The binder, a nanobody, covered a surface of the TadE-like protein from Posidoniimonas corsicana formed by helices, an adjoining loop and neighbouring strands. All structures and outcomes described here were computed, and none was measured experimentally. Both chains were numbered sequentially, without an antibody numbering scheme.

Target sequence: MLLVVFALLDLGVAAVRDNTLSKAGRQVAREAVMSSRFAPAGVPSWGPATYSGVLDDGQIAPLVAGTPLPLLSADEVAVTVEWIDGDNAPGDRVRVTLAYDHAPLLGSLLPWGQTALRSETTMCITH

Starting nanobody sequence: QVQLVETGGGLVQAGGSLRLSCVASGGTSNILAIGWFRQAPGKERDFVAGIIIIFGLIYYQDSVKGRFTISRDNAKNTVYLQMNSLKPEDTAVYYCKARVRRGYYSDETYDVWGRGTLVTVSS

Structure prediction before any mutation:
């Protein structure tokens, strides 16, 4: 009885965290798309096509400052931004991945360990 | 709103160096990307280097990789283009460009261009 209740509460927390990752991921993806299209179509691949950091990175933290992050620590959310097609031309895709290691609320009282929560958002660069 | 002013152009000998500056003013917190283009006589405006501000990602046209360096000074709202090992084919009018968000919560963007600064590389 009690174990089932705690398992449901833990699943509820994981669901809130997963939904929050998706919202934050969409905001980062929107910014990445808006920041694209700077180079003309056909410009060869530029330097690193991938950004990696954490959501608390001083450069990207303001993007999500107005987004509530219930039950998450921004410095523990890994952020990856990829220009999948190797450039930033219109029609190309940007993929944003957020990852967070969800530890059970009650630790060893639940039969499962940490669960990697992952949100992936892909957006097309528009004209 | 956003205005860009280029400085630092001039005449330089082949193999020399020159540093261009682009000073941004007016609503600079809305700048998403900023960088440099150039237009040689009789040619179309061509990309040189750019910075995606929020991610700190920098990219260069292949022809200038290793010779040109783009950098930004947040405190001065200034973007620099350090041009080393200049060649006569680098002769062009260099333009600063910015991609700007219309408003803080807007998904719309517009581009701003500077007036340009002439760089001449003599052989």

The starting nanobody served as the initial working design, and each trial modified, and was compared with, the working design of the time. Residues belong to the binder unless assigned to the target.

The first trial made the substitutions Leu32→Pro/Leu57→Tyr. Leu32, in CDR1, had rested on target Met34 and Ser35, and Leu57, in CDR2, on target Trp83. The pair was expected to reduce affinity sharply. No reliable pose emerged, possibly because proline, which restricts the backbone, distorted CDR1.

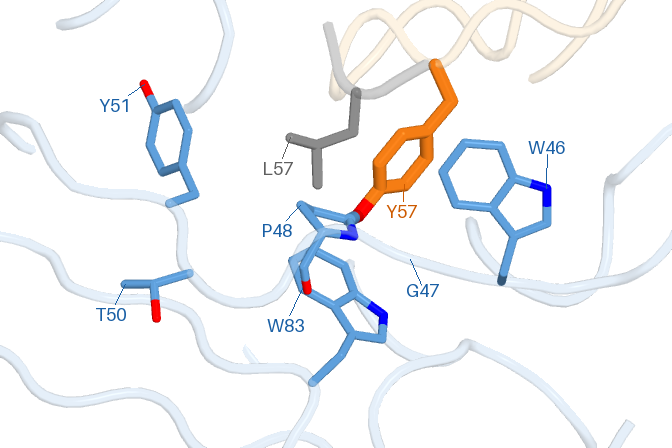
Leu57→Tyr near target Trp46, Tyr51 and Trp83, with the old side chain gray, the new one orange and target residues blue. Dashes in these pictures mark polar contacts in a single prediction; the text counts only contacts that most of the models share.

Ile54→His/Leu57→Tyr combined the same tyrosine with replacement of a CDR2 residue touching target Glu31, Gln59, Ile60 and Leu63. Affinity was expected to fall. Tyr57 reached target Trp46, Ala49 and Trp83, but His54 met only target Pro62 and Leu63, and framework residues Phe37 and Phe47 left target Phe38. That Tyr57 allowed a pose here cast further suspicion on the earlier proline.

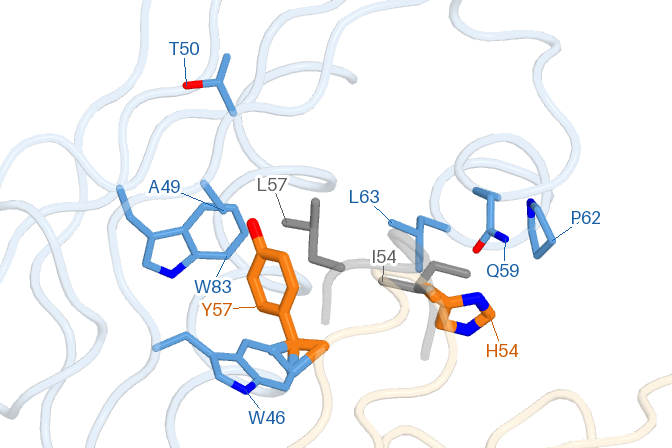
Ile54→His/Leu57→Tyr beside target Trp46, Pro62, Leu63 and Trp83.

Ala33→Ser/Gly35→Leu altered two small CDR1 residues, the first lying against target Phe38 and the second just grazing it. A large reduction in affinity was expected, and the complex could not be modelled with confidence. Added polarity or bulk may have disturbed the space that received the aromatic ring.

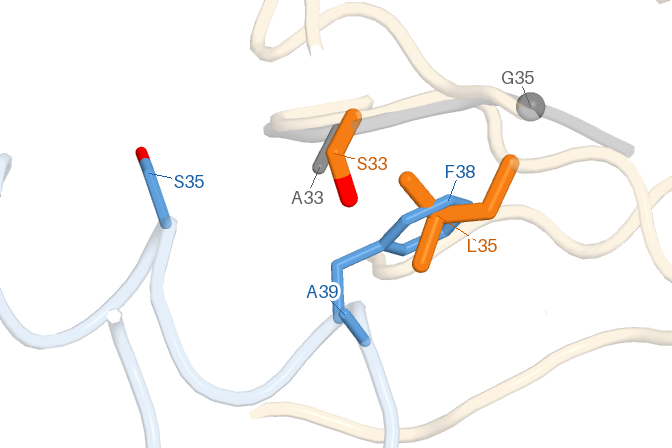
Ala33→Ser/Gly35→Leu, overlaid on the working design's pose, near target Phe38.

In Phe55→Tyr/Ile58→Asn, the CDR2 phenylalanine had sat among target Val28, Ala32, Tyr51, Ile60, Val81 and Trp83, while Ile58 had no steady contact. This variant was expected to reduce affinity greatly. It gave no dependable pose. A hydroxyl would be costly to bury in that largely nonpolar pocket, although Asn58 may also have contributed.

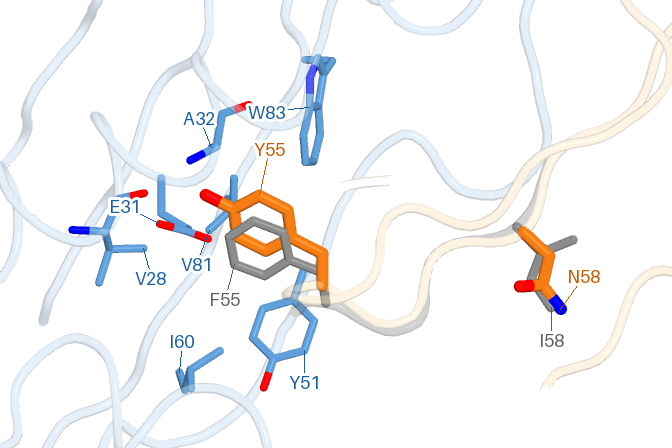
Phe55→Tyr/Ile58→Asn, overlaid on the working design's pose, with target Val28, Tyr51, Ile60 and Trp83.

Arg101→Tyr/Asp107→Gly replaced CDR3 residues that formed salt bridges with target Glu31 and Arg30, respectively. Expected affinity was essentially unchanged, and the working design was retained. The pose shifted, Tyr101 hydrogen-bonded to target Glu31 and touched target Leu63, and Ile58 gained a backbone hydrogen bond with target Trp46. These contacts may have offset the lost charge pairs.

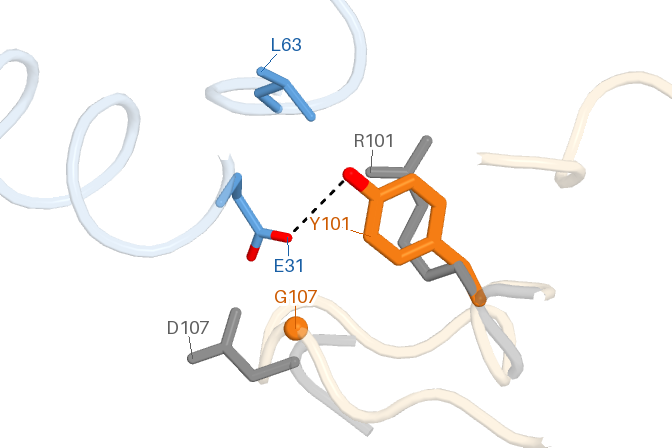
Arg101→Tyr/Asp107→Gly near target Glu31 and Leu63, with the old binder overlaid on the new pose.

Leu57→Trp/Asp107→Ser changed the leucine on target Trp83 and the aspartate paired with target Arg30. Together they were expected to reduce affinity severely, and no credible pose was found. Since removing Asp107 had been tolerated in the preceding trial, the bulky tryptophan was the likelier cause.

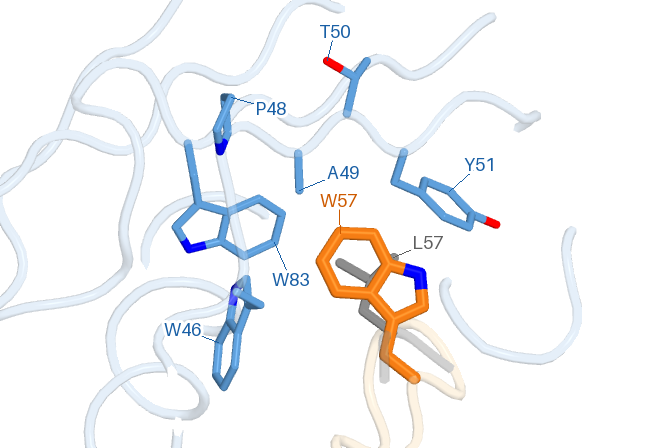
Leu57→Trp near target Trp46, Tyr51 and Trp83.

Ala33→Tyr/Ala98→Val enlarged the alanine against target Phe38 and a CDR3 alanine that only brushed it. The expected loss of affinity was large. The binder had no well-defined placement, perhaps because the larger side chains crowded out the target ring.

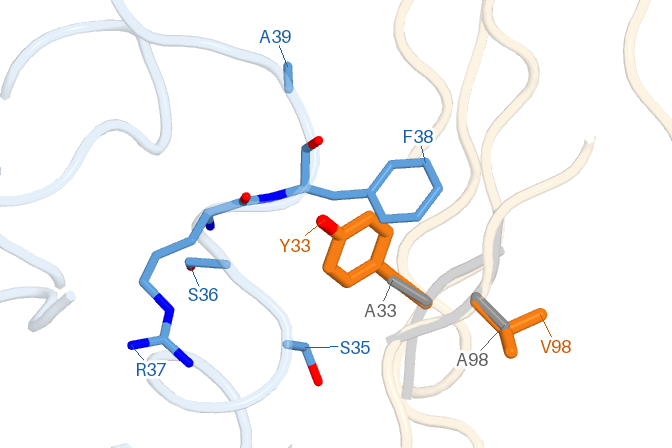
Ala33→Tyr/Ala98→Val, overlaid on the working design's pose, near target Arg37 and Phe38.

Ile52→Met/Arg99→His followed. Ile52, in CDR2, had touched target Trp46 and Trp83; Arg99, in CDR3, had touched target Arg37 and Phe38 and hydrogen-bonded to the backbone of the former. The substitutions were expected to enhance affinity, and the variant became the working design. Met52 kept both tryptophan contacts and added target Ser35 and Ser36, while His99 preserved the packing and bonded to the backbone of target Met34. Methionine's longer reach and the removal of a positive charge beside target Arg37 could each have helped.

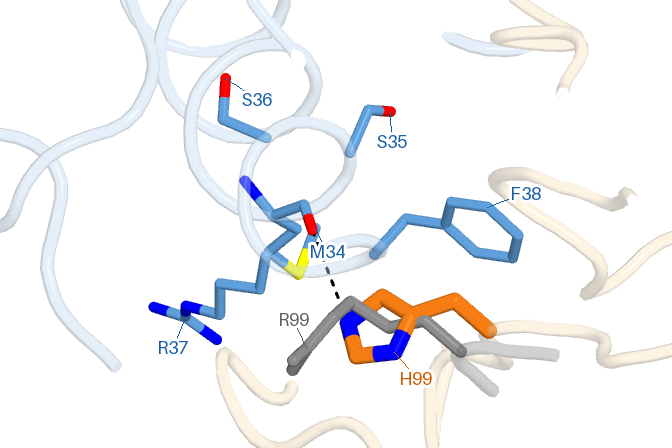
Arg99→His beside target Met34, Arg37 and Phe38.

Gly50→Ser/Phe55→Asp replaced a CDR2 glycine at the edge of target Phe38 and Trp46, along with the ring in the nonpolar pocket. Affinity was expected to drop steeply. No trustworthy pose resulted, consistent with the cost of burying a carboxylate, though the serine was not tested alone.

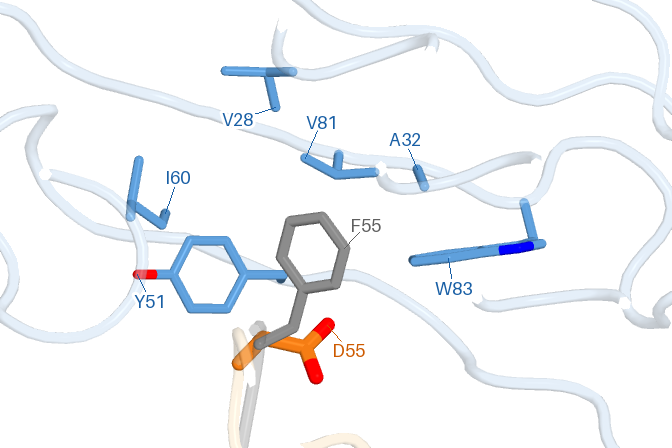
Phe55→Asp, overlaid on the working design's pose, among target Val28, Tyr51, Ile60 and Trp83.

Ala33→Leu/Ile53→Tyr involved the alanine on target Phe38 and a CDR2 residue that scarcely met target Gln59. The pair was expected to reduce affinity markedly. Leu33 touched target Phe38 and Trp46, and Tyr53 remained peripheral, but Phe37 and Phe47 lost contact with target Phe38, and Lys97 lost its hydrogen bond to that residue's backbone. Leucine may have displaced the ring from its other partners.

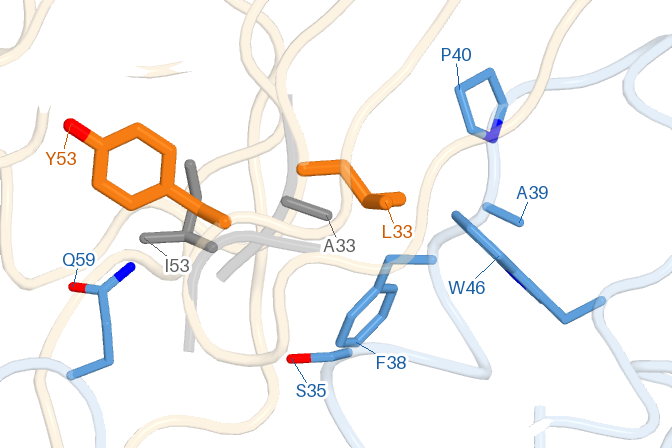
Ala33→Leu/Ile53→Tyr near target Phe38, Trp46 and Gln59.

Ile54→Leu/His99→Tyr exchanged an isoleucine now resting only on target Leu63 and the histidine contacting target Met34, Arg37 and Phe38. A large decline in affinity was expected. Leu54 kept the same contact, whereas Tyr99 retained only target Phe38, and the hydrogen bonds from positions 97 and 99 to the target backbone disappeared. Tyrosine may have been too large for this site.

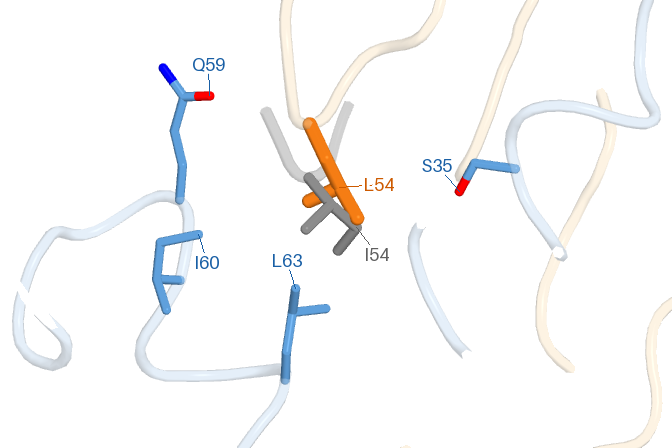
Ile54→Leu near target Gln59, Ile60 and Leu63.

Met52→Ile/His99→Phe restored isoleucine where methionine had spanned target Ser35, Ser36, Trp46 and Trp83, and replaced the histidine bonded to target Met34. This was expected to reduce affinity. Ile52 touched only target Ser35, and Phe99 kept the packing without the hydrogen bond. Either loss could have been responsible.

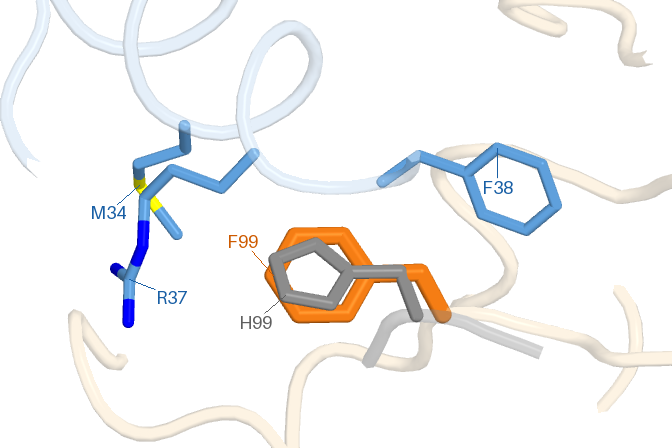
His99→Phe beside target Met34, Arg37 and Phe38.

Leu32→Tyr/Ser106→Leu changed the leucine on target Met34 and Ser35 and a CDR3 serine at the margin of target Met34. Lower affinity was expected. Tyr32 nevertheless kept both contacts and gained a hydrogen bond to target Glu31, while Leu106 stayed marginal, so the contacts did not explain the result.

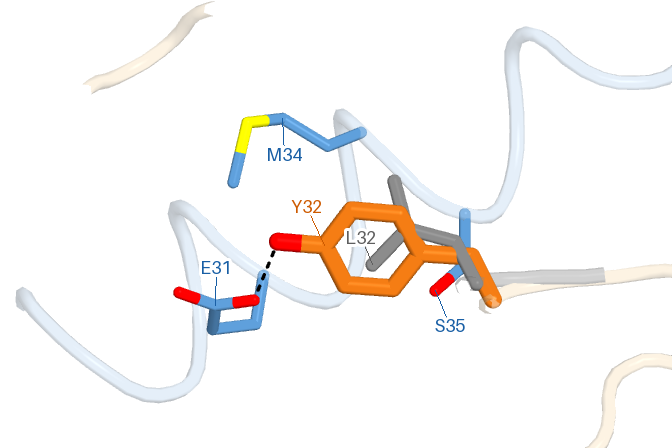
Leu32→Tyr beside target Glu31, Met34 and Ser35.

Ile51→Val/Phe55→Asn shortened a CDR2 residue without steady target contact and replaced the pocket phenylalanine. The variant was expected to reduce affinity substantially. Asn55 reached only target Tyr51 and Trp83, and the Lys97 hydrogen bond was lost. A small polar side chain probably left the pocket underfilled.

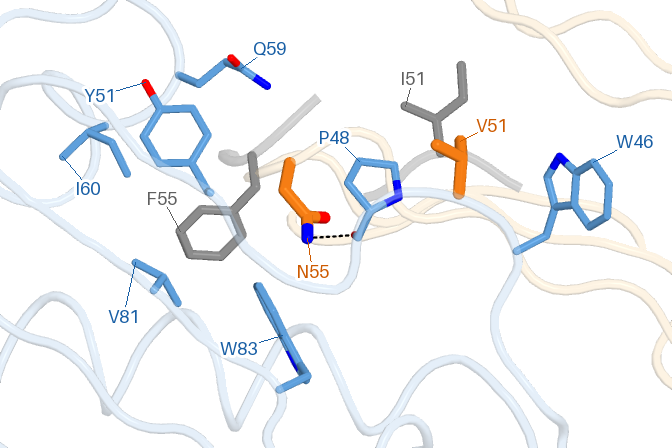
Ile51→Val/Phe55→Asn near target Tyr51, Ile60, Val81 and Trp83.

Ile54→Thr/Tyr59→Leu altered the isoleucine on target Leu63 and a CDR2 tyrosine on target Trp46 and Gly47. Enhanced affinity was expected, and this variant was carried forward as the working design. Thr54 hydrogen-bonded to target Glu31 and touched target Gln59, Leu59 lay along target Pro44, Ser45 and Trp46, and Leu57 also reached that tryptophan. A hydroxyl at the polar rim and a closer fit to the loop were both plausible contributors.

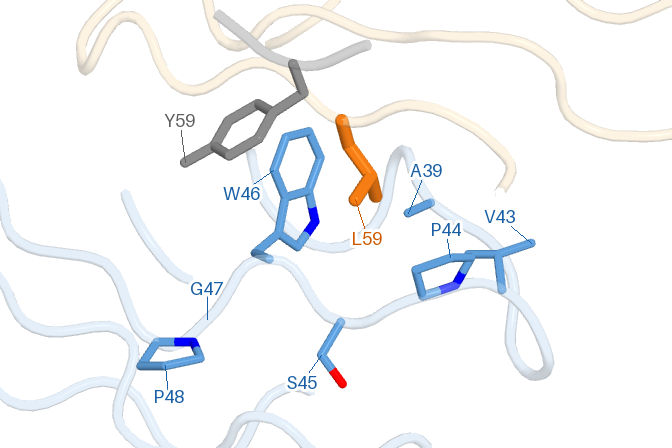
Tyr59→Leu beside target Pro44, Ser45 and Trp46.

Leu32→Tyr/Ile34→Val revisited the leucine on target Met34 and Ser35 and trimmed a CDR1 residue that hardly touched target Phe38. Affinity was expected to decrease greatly. The substituted positions kept their contacts, but Lys97 and His99 both lost their hydrogen bonds to the target backbone. Changes in CDR1 may have unsettled the neighbouring CDR3.

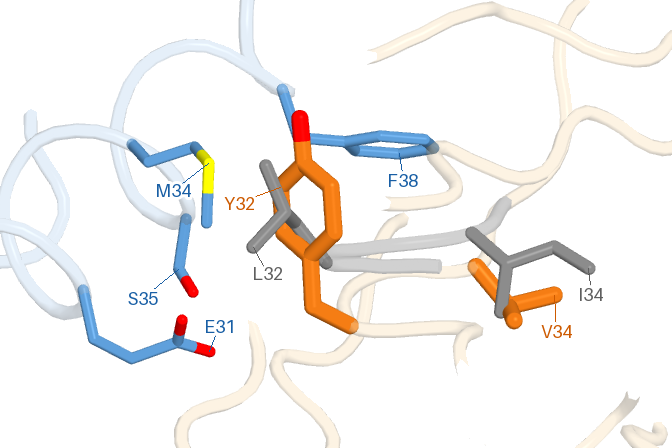
Leu32→Tyr/Ile34→Val near target Met34, Ser35 and Phe38.

Thr54→Ile/Phe55→Ile replaced the threonine bonded to target Glu31 and the adjacent pocket ring. The expected reduction in affinity was large. Ile54 packed against target Ala32, Leu63 and Trp83 without the hydrogen bond, and Ile55 reached only target Tyr51 and Trp83. Hydrophobicity alone apparently did not replace the size and shape of phenylalanine.

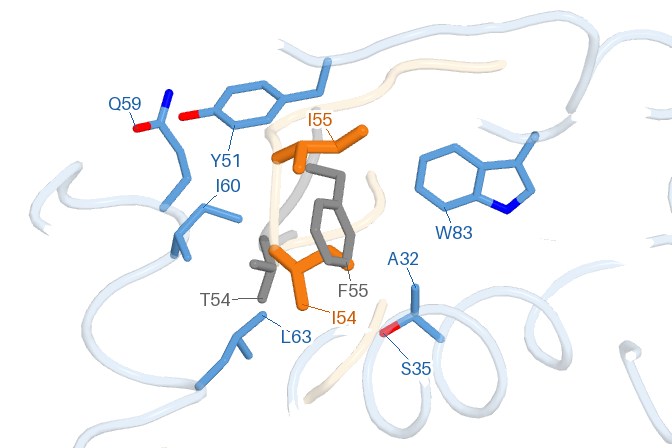
Thr54→Ile/Phe55→Ile near target Ala32, Tyr51, Leu63 and Trp83.

Tyr104→Phe/Thr109→Ile removed two CDR3 hydroxyls; Tyr104 had bonded to the backbone of target Pro62, and Thr109 had rested on target Met34. No appreciable change in affinity was expected, so the working design stood. Phe104 packed on target Pro62 and Leu63, and Ile109 stayed on target Met34. Lys97 lost its hydrogen bond, but His99 switched to the backbone of target Arg37 and Phe38, perhaps compensating.

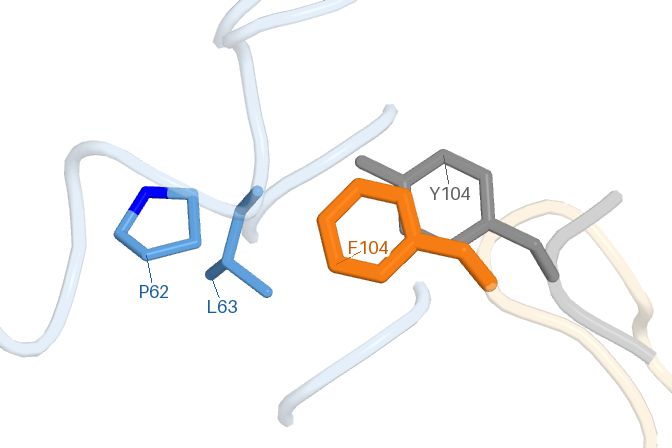
Tyr104→Phe beside target Pro62 and Leu63.

The best design overall carried Ile52→Met/Ile54→Thr/Tyr59→Leu/Arg99→His. It was expected to enhance affinity greatly over the starting nanobody, with moderate confidence in the modelled interface.

Final nanobody sequence: QVQLVETGGGLVQAGGSLRLSCVASGGTSNILAIGWFRQAPGKERDFVAGIMITFGLILYQDSVKGRFTISRDNAKNTVYLQMNSLKPEDTAVYYCKAHVRRGYYSDETYDVWGRGTLVTVSS

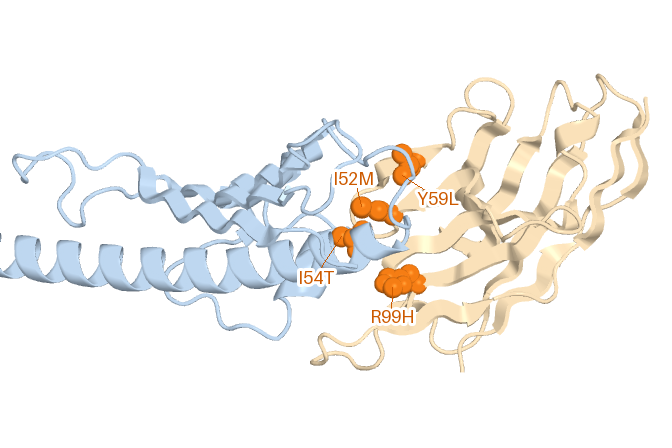
The final complex, with the target pale blue, the binder pale orange and side chains differing from the start as orange spheres.

Because substitutions came in pairs, individual preferences remained inferences. The predictions favored two aromatic anchors: Phe55 filling the target's nonpolar pocket, and target Phe38 held by a small Ala33, Phe37 and Phe47, with Lys97 or His99 bonding to its backbone. Around these, they favored flexible or moderately sized nonpolar residues (Met52, Leu57, Leu59) near target Trp46, a small hydroxyl-bearing Thr54 by target Glu31, Leu32 on target Met34, and a compact, hydrogen-bonding His99 beside target Arg37. CDR3 positions 101, 104, 107 and 109 appeared more tolerant. The predictions disfavored variants that replaced Phe55 or Ala33, or placed proline or tyrosine at 32, a large aromatic at 57, or phenylalanine or tyrosine at 99.